Mutating a minibinder against a four-helix bundle protein

The binder covers a patch of a four-helix bundle protein from the Patescibacteria group, formed by a stretch near the N terminus, a central loop with its flanking helices, and the C-terminal helix and tail. Lysines and arginines surround several hydrophobic side chains there.

Target sequence: MVENKGYKKLKVWQEAHEFVLMIYEFTKRFPKEEVFSLTNQLRRAAVSVAANIVEGQVKNSRKSFIQALNIANGSLVEAEYYLELARELKFLDTKGFDKLDRQRVIVGNLLNGLIKSLKDRCEA

Starting binder, 86 residues: SEEEDEALKQALRDAILAEPSLSEEEKAELLEALDDFFEQFPPSDWDDDVDEDDVDENVIDAFALMYLGDSPASRRIMRRARRLLR

Predicted complex (target, then binder):
């Protein structure tokens, strides 16, 4: 039986979780010698995005949530670099890269939009 | 104020309840999410660093990004809530 957790209602978490699942699926085909290097780093960065959203949700303040979302955004940028590297190393073909990058953009747009909506409009 | 907070919450509740594309179960889930959102982020707590005239828009945007997504139903809900607050 799967328990319904409050963070699972969040659209940004749902999209971040989907990104994690996609990263795990696509990295199965990376060279085995990358298991403790690029594969591990990309998976860690992707998991960190979703994990920080979860952590931020349980903190009971607007400003603490913003901080967690900023950290999640940093992890997403790190994952972006690893995706570019994987493409340049030919571990991802163009089609695989595009699918992952589209999901990354969806997550990024939600993170940035939410951070903006939670902040003073003057601070950007 | 508490009166403005209740009006904002009620407008969002009424907009969710009025959306024909949502099932009764989906409405119930969103109303629960709305209660959780207002408990976590009471709009009156935004006044210290957000212009009072902007708080309603910030709250509506944040709720929509957190729980509604980017769909025609979400846009209708937000438009209706804004209309109810005028």
């Amino acid at each position: 039986m799967v328990e319904n957790k409050g963070y699972k209602k969040l659209k940004v978490w749902q999209e971040a979780h989907e990104f994690v699942l996609m990263i795990y699926e696509f990295t199965k085909r990376f060279p085995k010698e990358e298991v403790f290097s690029l594969t591990n780093q990309l998976r860690r960065a992707a998991v960190s995005v979703a994990a920080n959203i979860v952590e931020g949700q349980v903190k009971n303040s607007r400003k603490s949530f913003i901080q967690a979302l900023n950290i999640a955004n940093g992890s997403l940028v790190e994952a972006e670099y690893y995706l570019e590297l994987a493409r340049e190393l030919k571990f991802l073909d163009t089609k695989g890269f595009d699918k992952l990058d589209r999901q990354r953009v969806i997550v990024g747009n939600l993170l940035n939009g939410l951070i903006k909506s939670l902040k003073d409009r003057c601070e950007a | 104020s508490e009166e403005e907070d209740e009006a904002l919450k009620q407008a969002l509740r009424d907009a969710i309840l009025a959306e024909p594309s949502l099932s009764e179960e989906e409405k119930a889930e969103l109303l629960e999410a709305l209660d959780d959102f207002f408990e976590q982020f009471p709009p009156s707590d935004w006044d210290d660093d957000v212009d009072e005239d902007d708080v309603d828009e910030n709250v509506i945007d944040a709720f929509a990004l957190m729980y509604l997504g980017d769909s025609p139903a979400s846009r209708r809900i937000m438009r209706r809530a804004r209309r109810l607050l005028r």

All structures here are computed, and each change in binding is a model's judgment of the predicted interface, not a measurement. Every variant is built on and compared with the parent, the best design so far.

1. A33D+D45Q+M66S is predicted to leave binding essentially unchanged. In binder helix 2, D33 forms a salt bridge with target K9, while position 45 still only grazes target R62. In helix 4, S66 gives up the methionine's packing against target L10, F65 and L114 but keeps the backbone hydrogen bond to target K11. Either the gain offsets the loss or neither matters much. The parent stays.

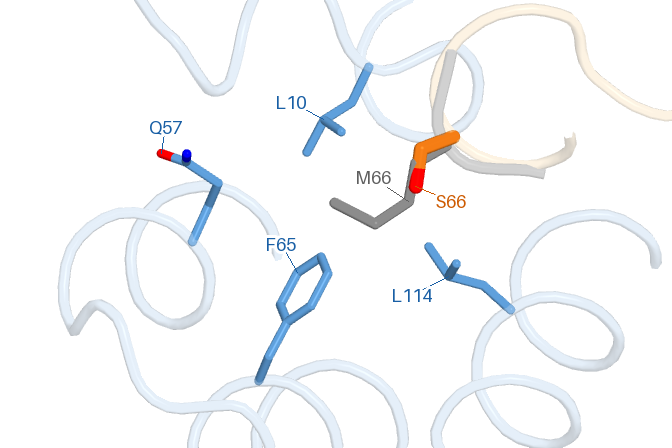
M66S with target L10, Q57, F65 and L114; in close-ups the old side chain is gray, the new one orange and the target's residues blue. Each close-up shows one of several predicted models, with close polar atoms joined by dashes; the text counts only contacts that most of the models share.

2. W46N+A62G+L65I is predicted to diminish binding sharply, and the model cannot place the binder reliably. In the parent, W46 in helix 3 rests against target R62 and L118, a surface that a small, polar asparagine would struggle to cover. In helix 4, A62 skims target L114, S117 and L118, and L65 lies against target G113 and L114. Glycine and isoleucine both favor helices less than the residues they replace, so any of the three could contribute.

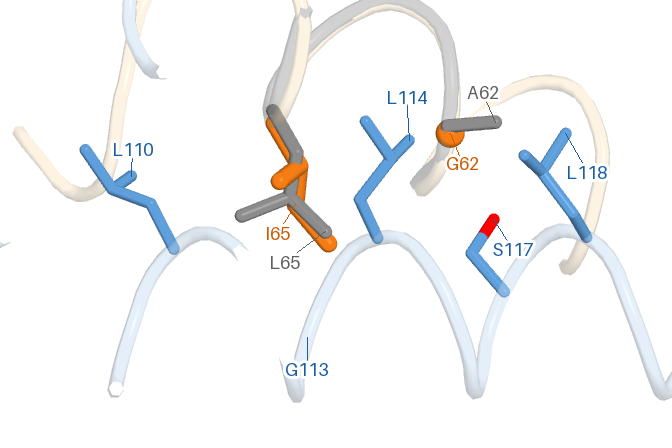
L65I and A62G, with target L110, G113, L114, S117 and L118.

3. With F41W+V50L+L68R, predicted binding diminishes. The larger ring at binder loop position 41 still meets target R62 and F65 but loses S61. V50, also in a loop, sits against target K119 and D120, whereas leucine only brushes K119 and R121. Position 68 stays at the edge of target K11. Binder M66 picks up target L118, but the bulkier loop residues seem to fit less snugly.

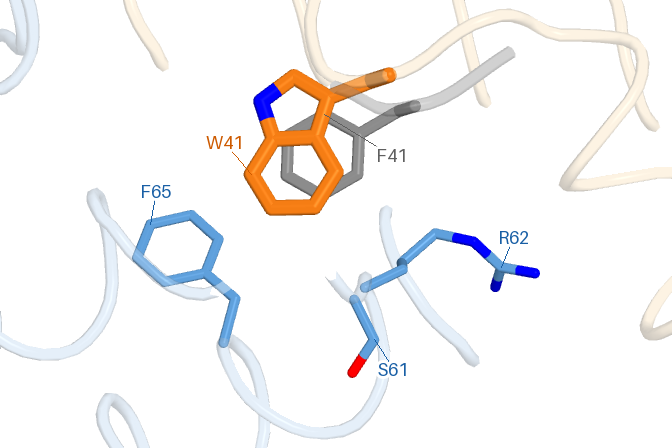
F41W beside target S61, R62 and F65.

4. F41R+D45N+E57A is predicted to diminish binding greatly, leaving no dependable model of the complex. Binder D45 and E57 have only glancing contact with target R62 and R121, respectively. F41R is the likelier cause, since it replaces a well-seated ring with a positive charge next to target R62, although removing two acids may also reduce attraction to this basic surface.

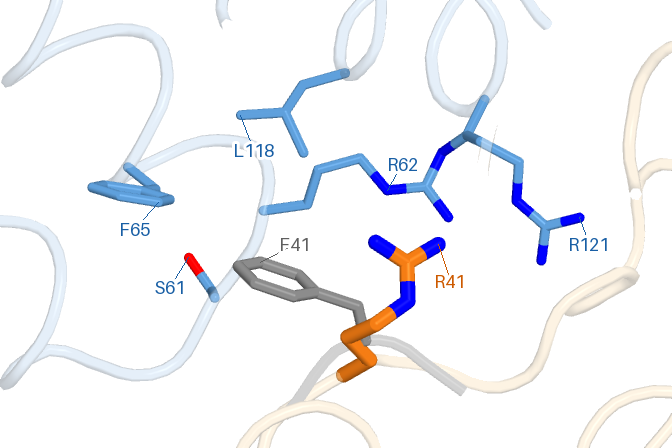
F41R with target S61, R62, F65, L118 and R121.

5. The model predicts that E32L+D48S+E57I diminishes binding. Leucine in binder helix 2 cannot keep the salt bridge from E32 to target K9, and neither S48 nor I57 makes lasting contact. Elsewhere, binder D49 loses its salt bridge to target R62, binder N58 loses its hydrogen bond to the target's S117 backbone, and binder D47 approaches the like charge of target D120. These changes plausibly outweigh a new bridge from binder D54 to target R121.

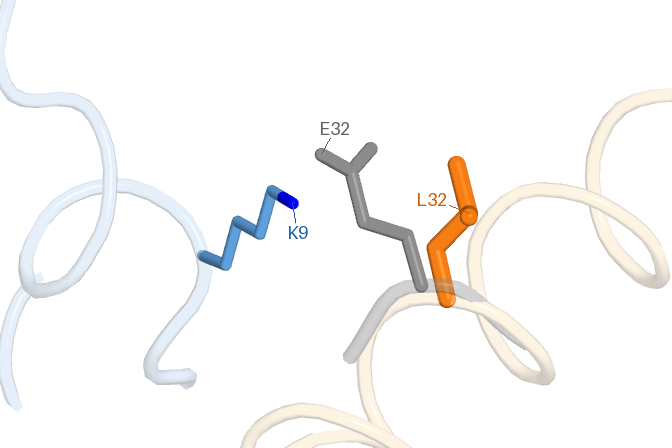
E32L next to target K9.

6. For N58E+M66V+L68F, predicted binding is much diminished and the binder's placement becomes uncertain. All three lie in helix 4. The parent's N58 hydrogen-bonds to the backbone of target S117 and K119 and to R121. Its amide can both donate and accept hydrogen bonds, whereas glutamate is longer and only accepts. Valine at 66 also suits a helix poorly, so the cause is not isolated; L68 has little contact to lose.

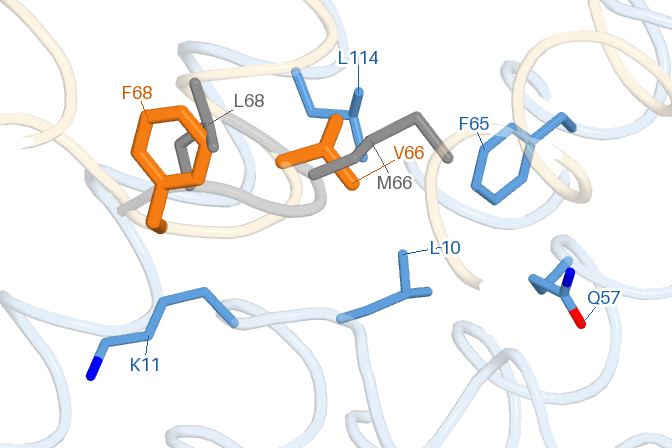
M66V and L68F, with target L10, K11, Q57, F65 and L114.

7. D61E+G69D is predicted to diminish binding. Position 61 in binder helix 4 keeps its charge, yet the longer glutamate lies against target S117 and no longer pairs with target R121. Loop position 69 remains marginal to target K11, and binder D49 gains packing on target R62. The lost bridge may matter, but so may the loss of glycine's backbone freedom just after the helix.

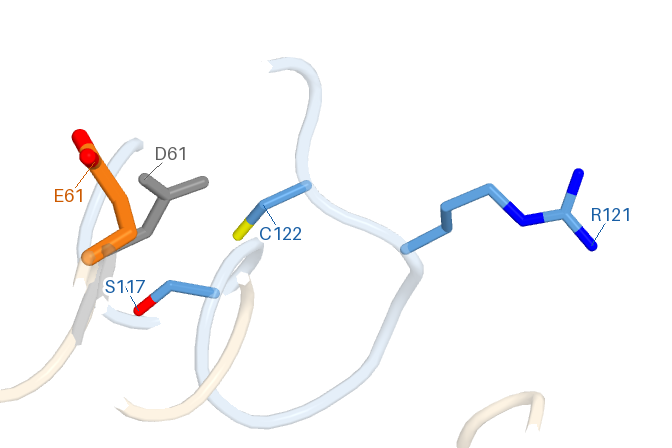
D61E with target S117, R121 and C122.

8. D54E+L65I, a conservative pair in binder helix 4, is predicted to diminish binding. I65 touches target G113 and L114 just as leucine does, but E54 loses the aspartate's contact with target R121. The links from binder D49 to target R62 and from binder N58 to the target's S117 backbone also disappear. This points tentatively to side-chain length at 54, and suggests that L65I alone does not explain variant 2.

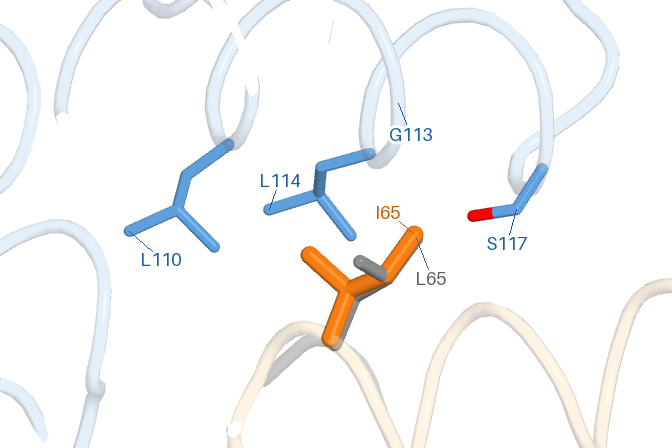
L65I among target L110, G113, L114 and S117.

9. Predicted binding diminishes steeply with F41V+V50R+G69T, and no trustworthy arrangement emerges. All three are binder loop positions. Valine offers much less surface than F41 to target S61, R62 and F65. Arginine at 50 would put a positive charge near target K119, though also near acidic D120, and threonine may constrain the loop at 69. Their separate effects are unknown.

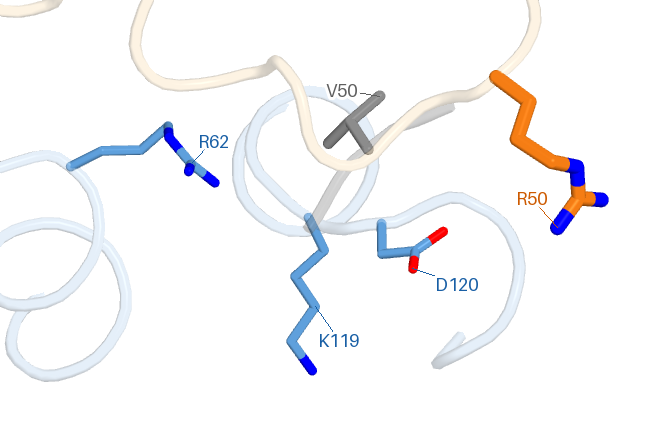
V50R, with the variant laid onto the parent's pose, near target R62, K119 and D120.

10. F41H+E57H makes little difference to predicted binding, so the parent is kept. Binder H41 stays against target R62 while losing S61 and F65, H57 has no sustained contact, and binder M66 gains target L118. Set beside the arginine and valine variants, this suggests that a flat ring of moderate size against R62 is what position 41 mainly supplies.

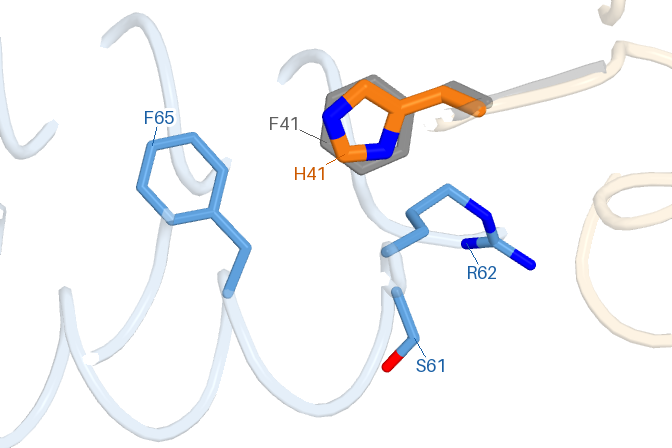
F41H with target S61, R62 and F65.

11. W46F+N58E is predicted to diminish binding severely, with no reliable docking. Phenylalanine keeps binder position 46 aromatic but offers less area to target R62 and L118, and glutamate removes the amide that bonds to the target's backbone at S117 and K119. Both variants carrying N58E fare this way, as do both that replace W46, so either mutation or both could be responsible.

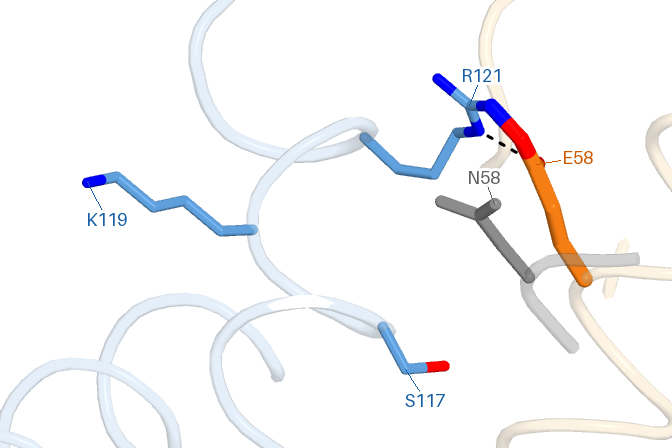
N58E beside target S117, K119 and R121.

12. D48W+D49N+D61N leaves predicted binding about level, and is not carried forward. Making binder positions 49 and 61 neutral removes their salt bridges to target R62 and R121, and further contacts with target S117 and D120 are lost. In exchange, W48 in helix 3 and binder W46 lean on target K119, binder D53 pairs with that lysine, and binder D47 meets target R121. The original bridges appear replaceable when other contacts form.

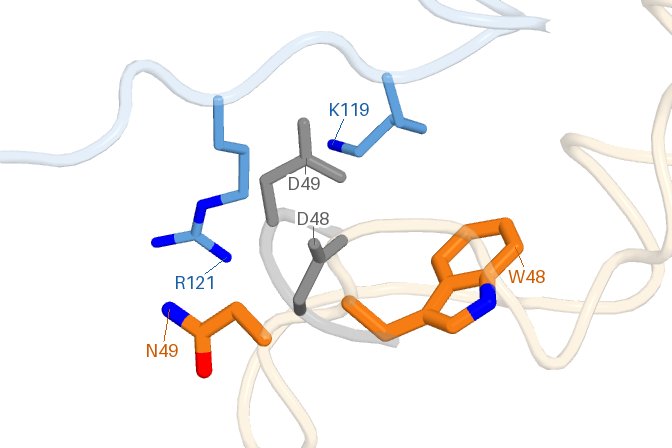
D49N and D48W, with the old binder laid onto the new pose, near target K119 and R121.

13. D48E+V50I+D61L is predicted to boost binding and becomes the parent. Binder E48 makes no lasting contact, and I50 keeps target K119 while leaving D120. L61 trades the salt bridge for packing against target S117 and C122, and binder D54 now pairs with target R121. Binder N58 gains hydrogen bonds to the backbone of target D120 and C122. Leucine may help seat the target's tail against helix 4, though no variant tests it alone.

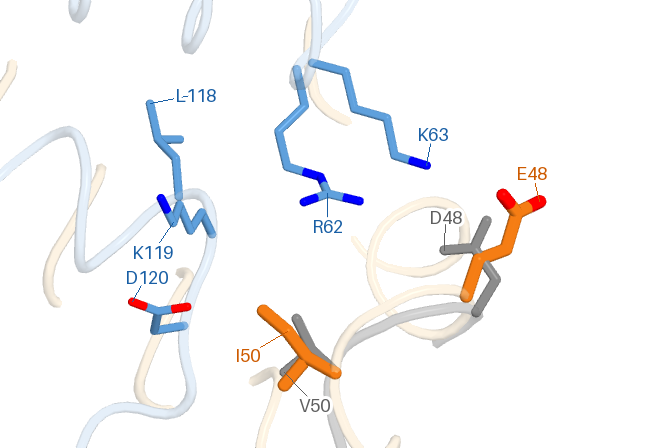
V50I and D48E, with target R62, K63, L118, K119 and D120.

14. Against this parent, Q40M+N58Q+L61D is predicted to diminish binding. M40 in binder helix 2 touches target Q57 and F65 but cannot make the glutamine's hydrogen bonds to Q57. The longer amide of Q58 reaches the backbone of target S117 and K119, no longer D120 and C122, and the restored D61 finds no stable partner. Binder D49 also loses a salt bridge to target K63. A looser hold on the tail is one likely explanation.

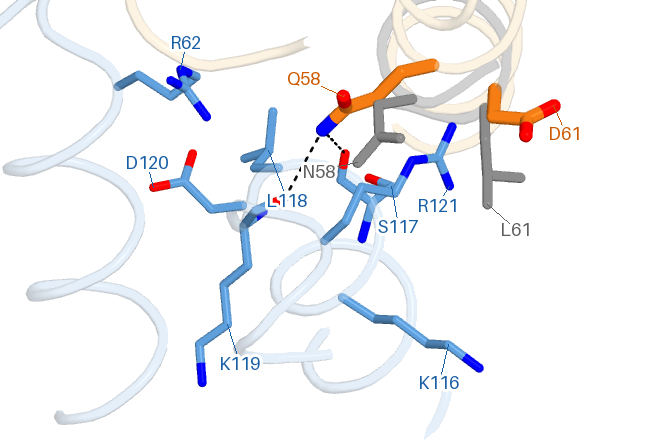
N58Q and L61D, with target R62 and the stretch from K116 to R121.

15. F41K+E57K is predicted to diminish binding drastically, and the complex can no longer be modelled with confidence. Lysine at binder position 41 removes the ring and brings a positive charge toward target R62, echoing variant 4. Binder E57, which in this parent rests on target A124, reverses its charge. Repulsion from the basic surface is a reasonable inference.

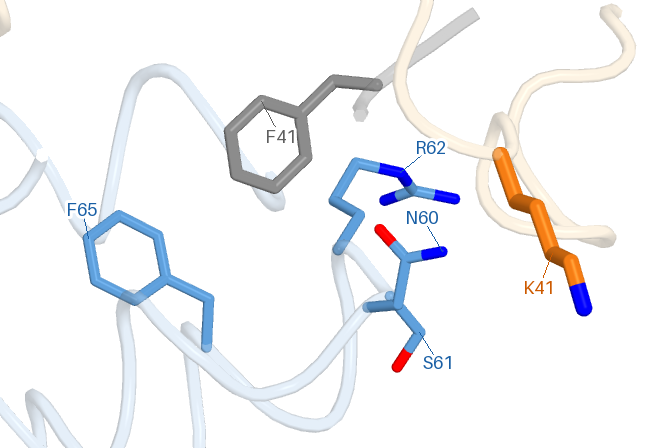
F41K, with the variant laid onto the parent's pose, near target N60, S61, R62 and F65.

16. With M66A+D70Y, the prediction is a boost in binding, and this variant becomes the parent. Like the serine in variant 1, binder A66 gives up packing on target L10, F65 and L114 while keeping the backbone bond to K11. In the following loop, Y70 replaces a noncontacting aspartate, lies against target N109 and L110, and hydrogen-bonds to the N109 backbone. Binder A62 gains target S117, while binder L65 loses L114. The tyrosine probably extends the interface, though helix-friendly alanine may contribute.

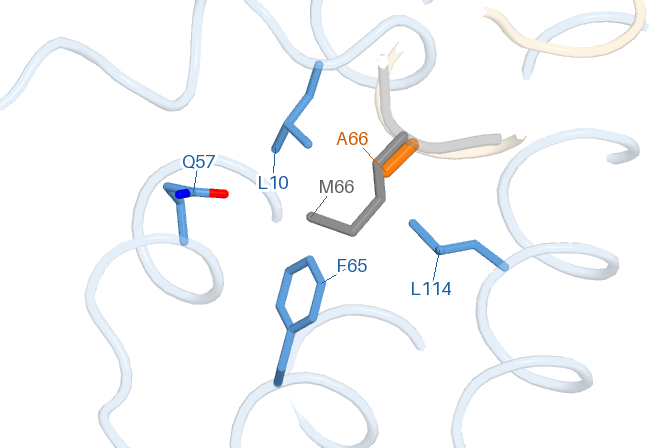
M66A with target L10, Q57, F65 and L114.

17. D54E+Y67V+L68Y is predicted to diminish binding by a wide margin. Binder E54 again loses target R121, this time including a salt bridge. At the end of helix 4, valine merely brushes target K9 and K11, where the Y67 ring covers K9 and L10; Y68 stays peripheral. Binder Y70 loses its hydrogen bond to target N109, and binder A62 leaves target S117. Both ends of the helix seem to loosen.

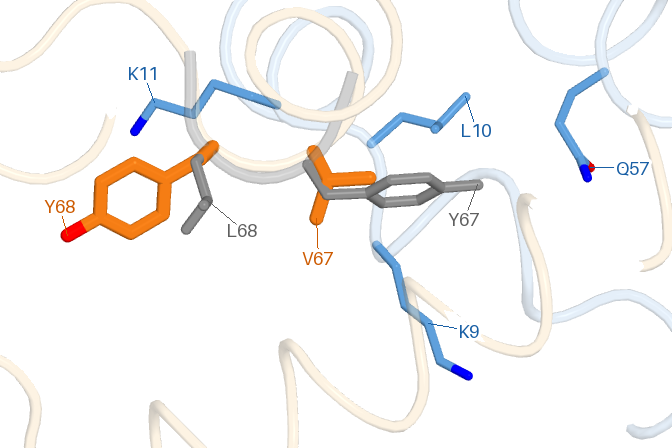
Y67V and L68Y, with target K9, L10, K11 and Q57.

The best design is variant 16, which carries D48E+V50I+D61L+M66A+D70Y. It is predicted to bind much better than the start, and its interface is modelled with confidence.

Final sequence: SEEEDEALKQALRDAILAEPSLSEEEKAELLEALDDFFEQFPPSDWDEDIDEDDVDENVILAFALAYLGYSPASRRIMRRARRLLR

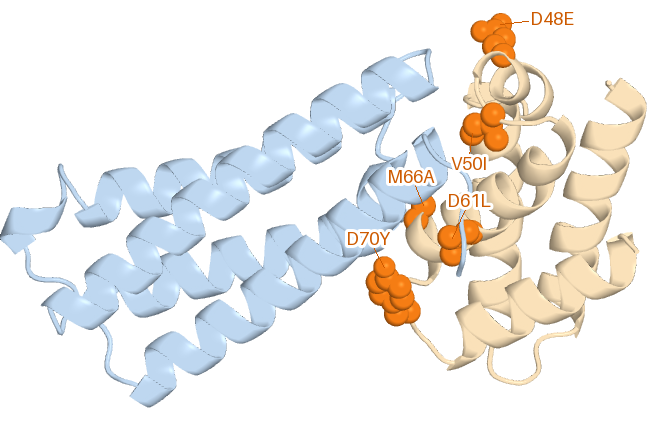
The whole final complex, with the target pale blue, the binder pale orange and side chains that differ from the start as orange spheres.

Because mutations always arrive in groups, what this target wants is inferred. The predictions favor aromatic binder residues against its basic and hydrophobic side chains: phenylalanine or histidine at 41 against target R62, W46 against target R62 and L118, Y67 against target K9 and L10, and Y70 against target N109 and L110. Along the target's C-terminal end, they favor short polar residues at binder D54 and N58, for the R121 salt bridge and backbone hydrogen bonds, with hydrophobic I50, L61 and L65 and a small A62. Binder E32 and Q40 are worth keeping for target K9 and Q57. Binder position 66 bonds through its backbone and can be small.

The predictions argue against positive charge at binder positions 41 and 50, replacing W46 or Y67, lengthening D54 or N58, and substituting G69. Acids generally complement this basic surface, but not every salt bridge needs preserving: at binder position 61, the favored design uses hydrophobic packing instead.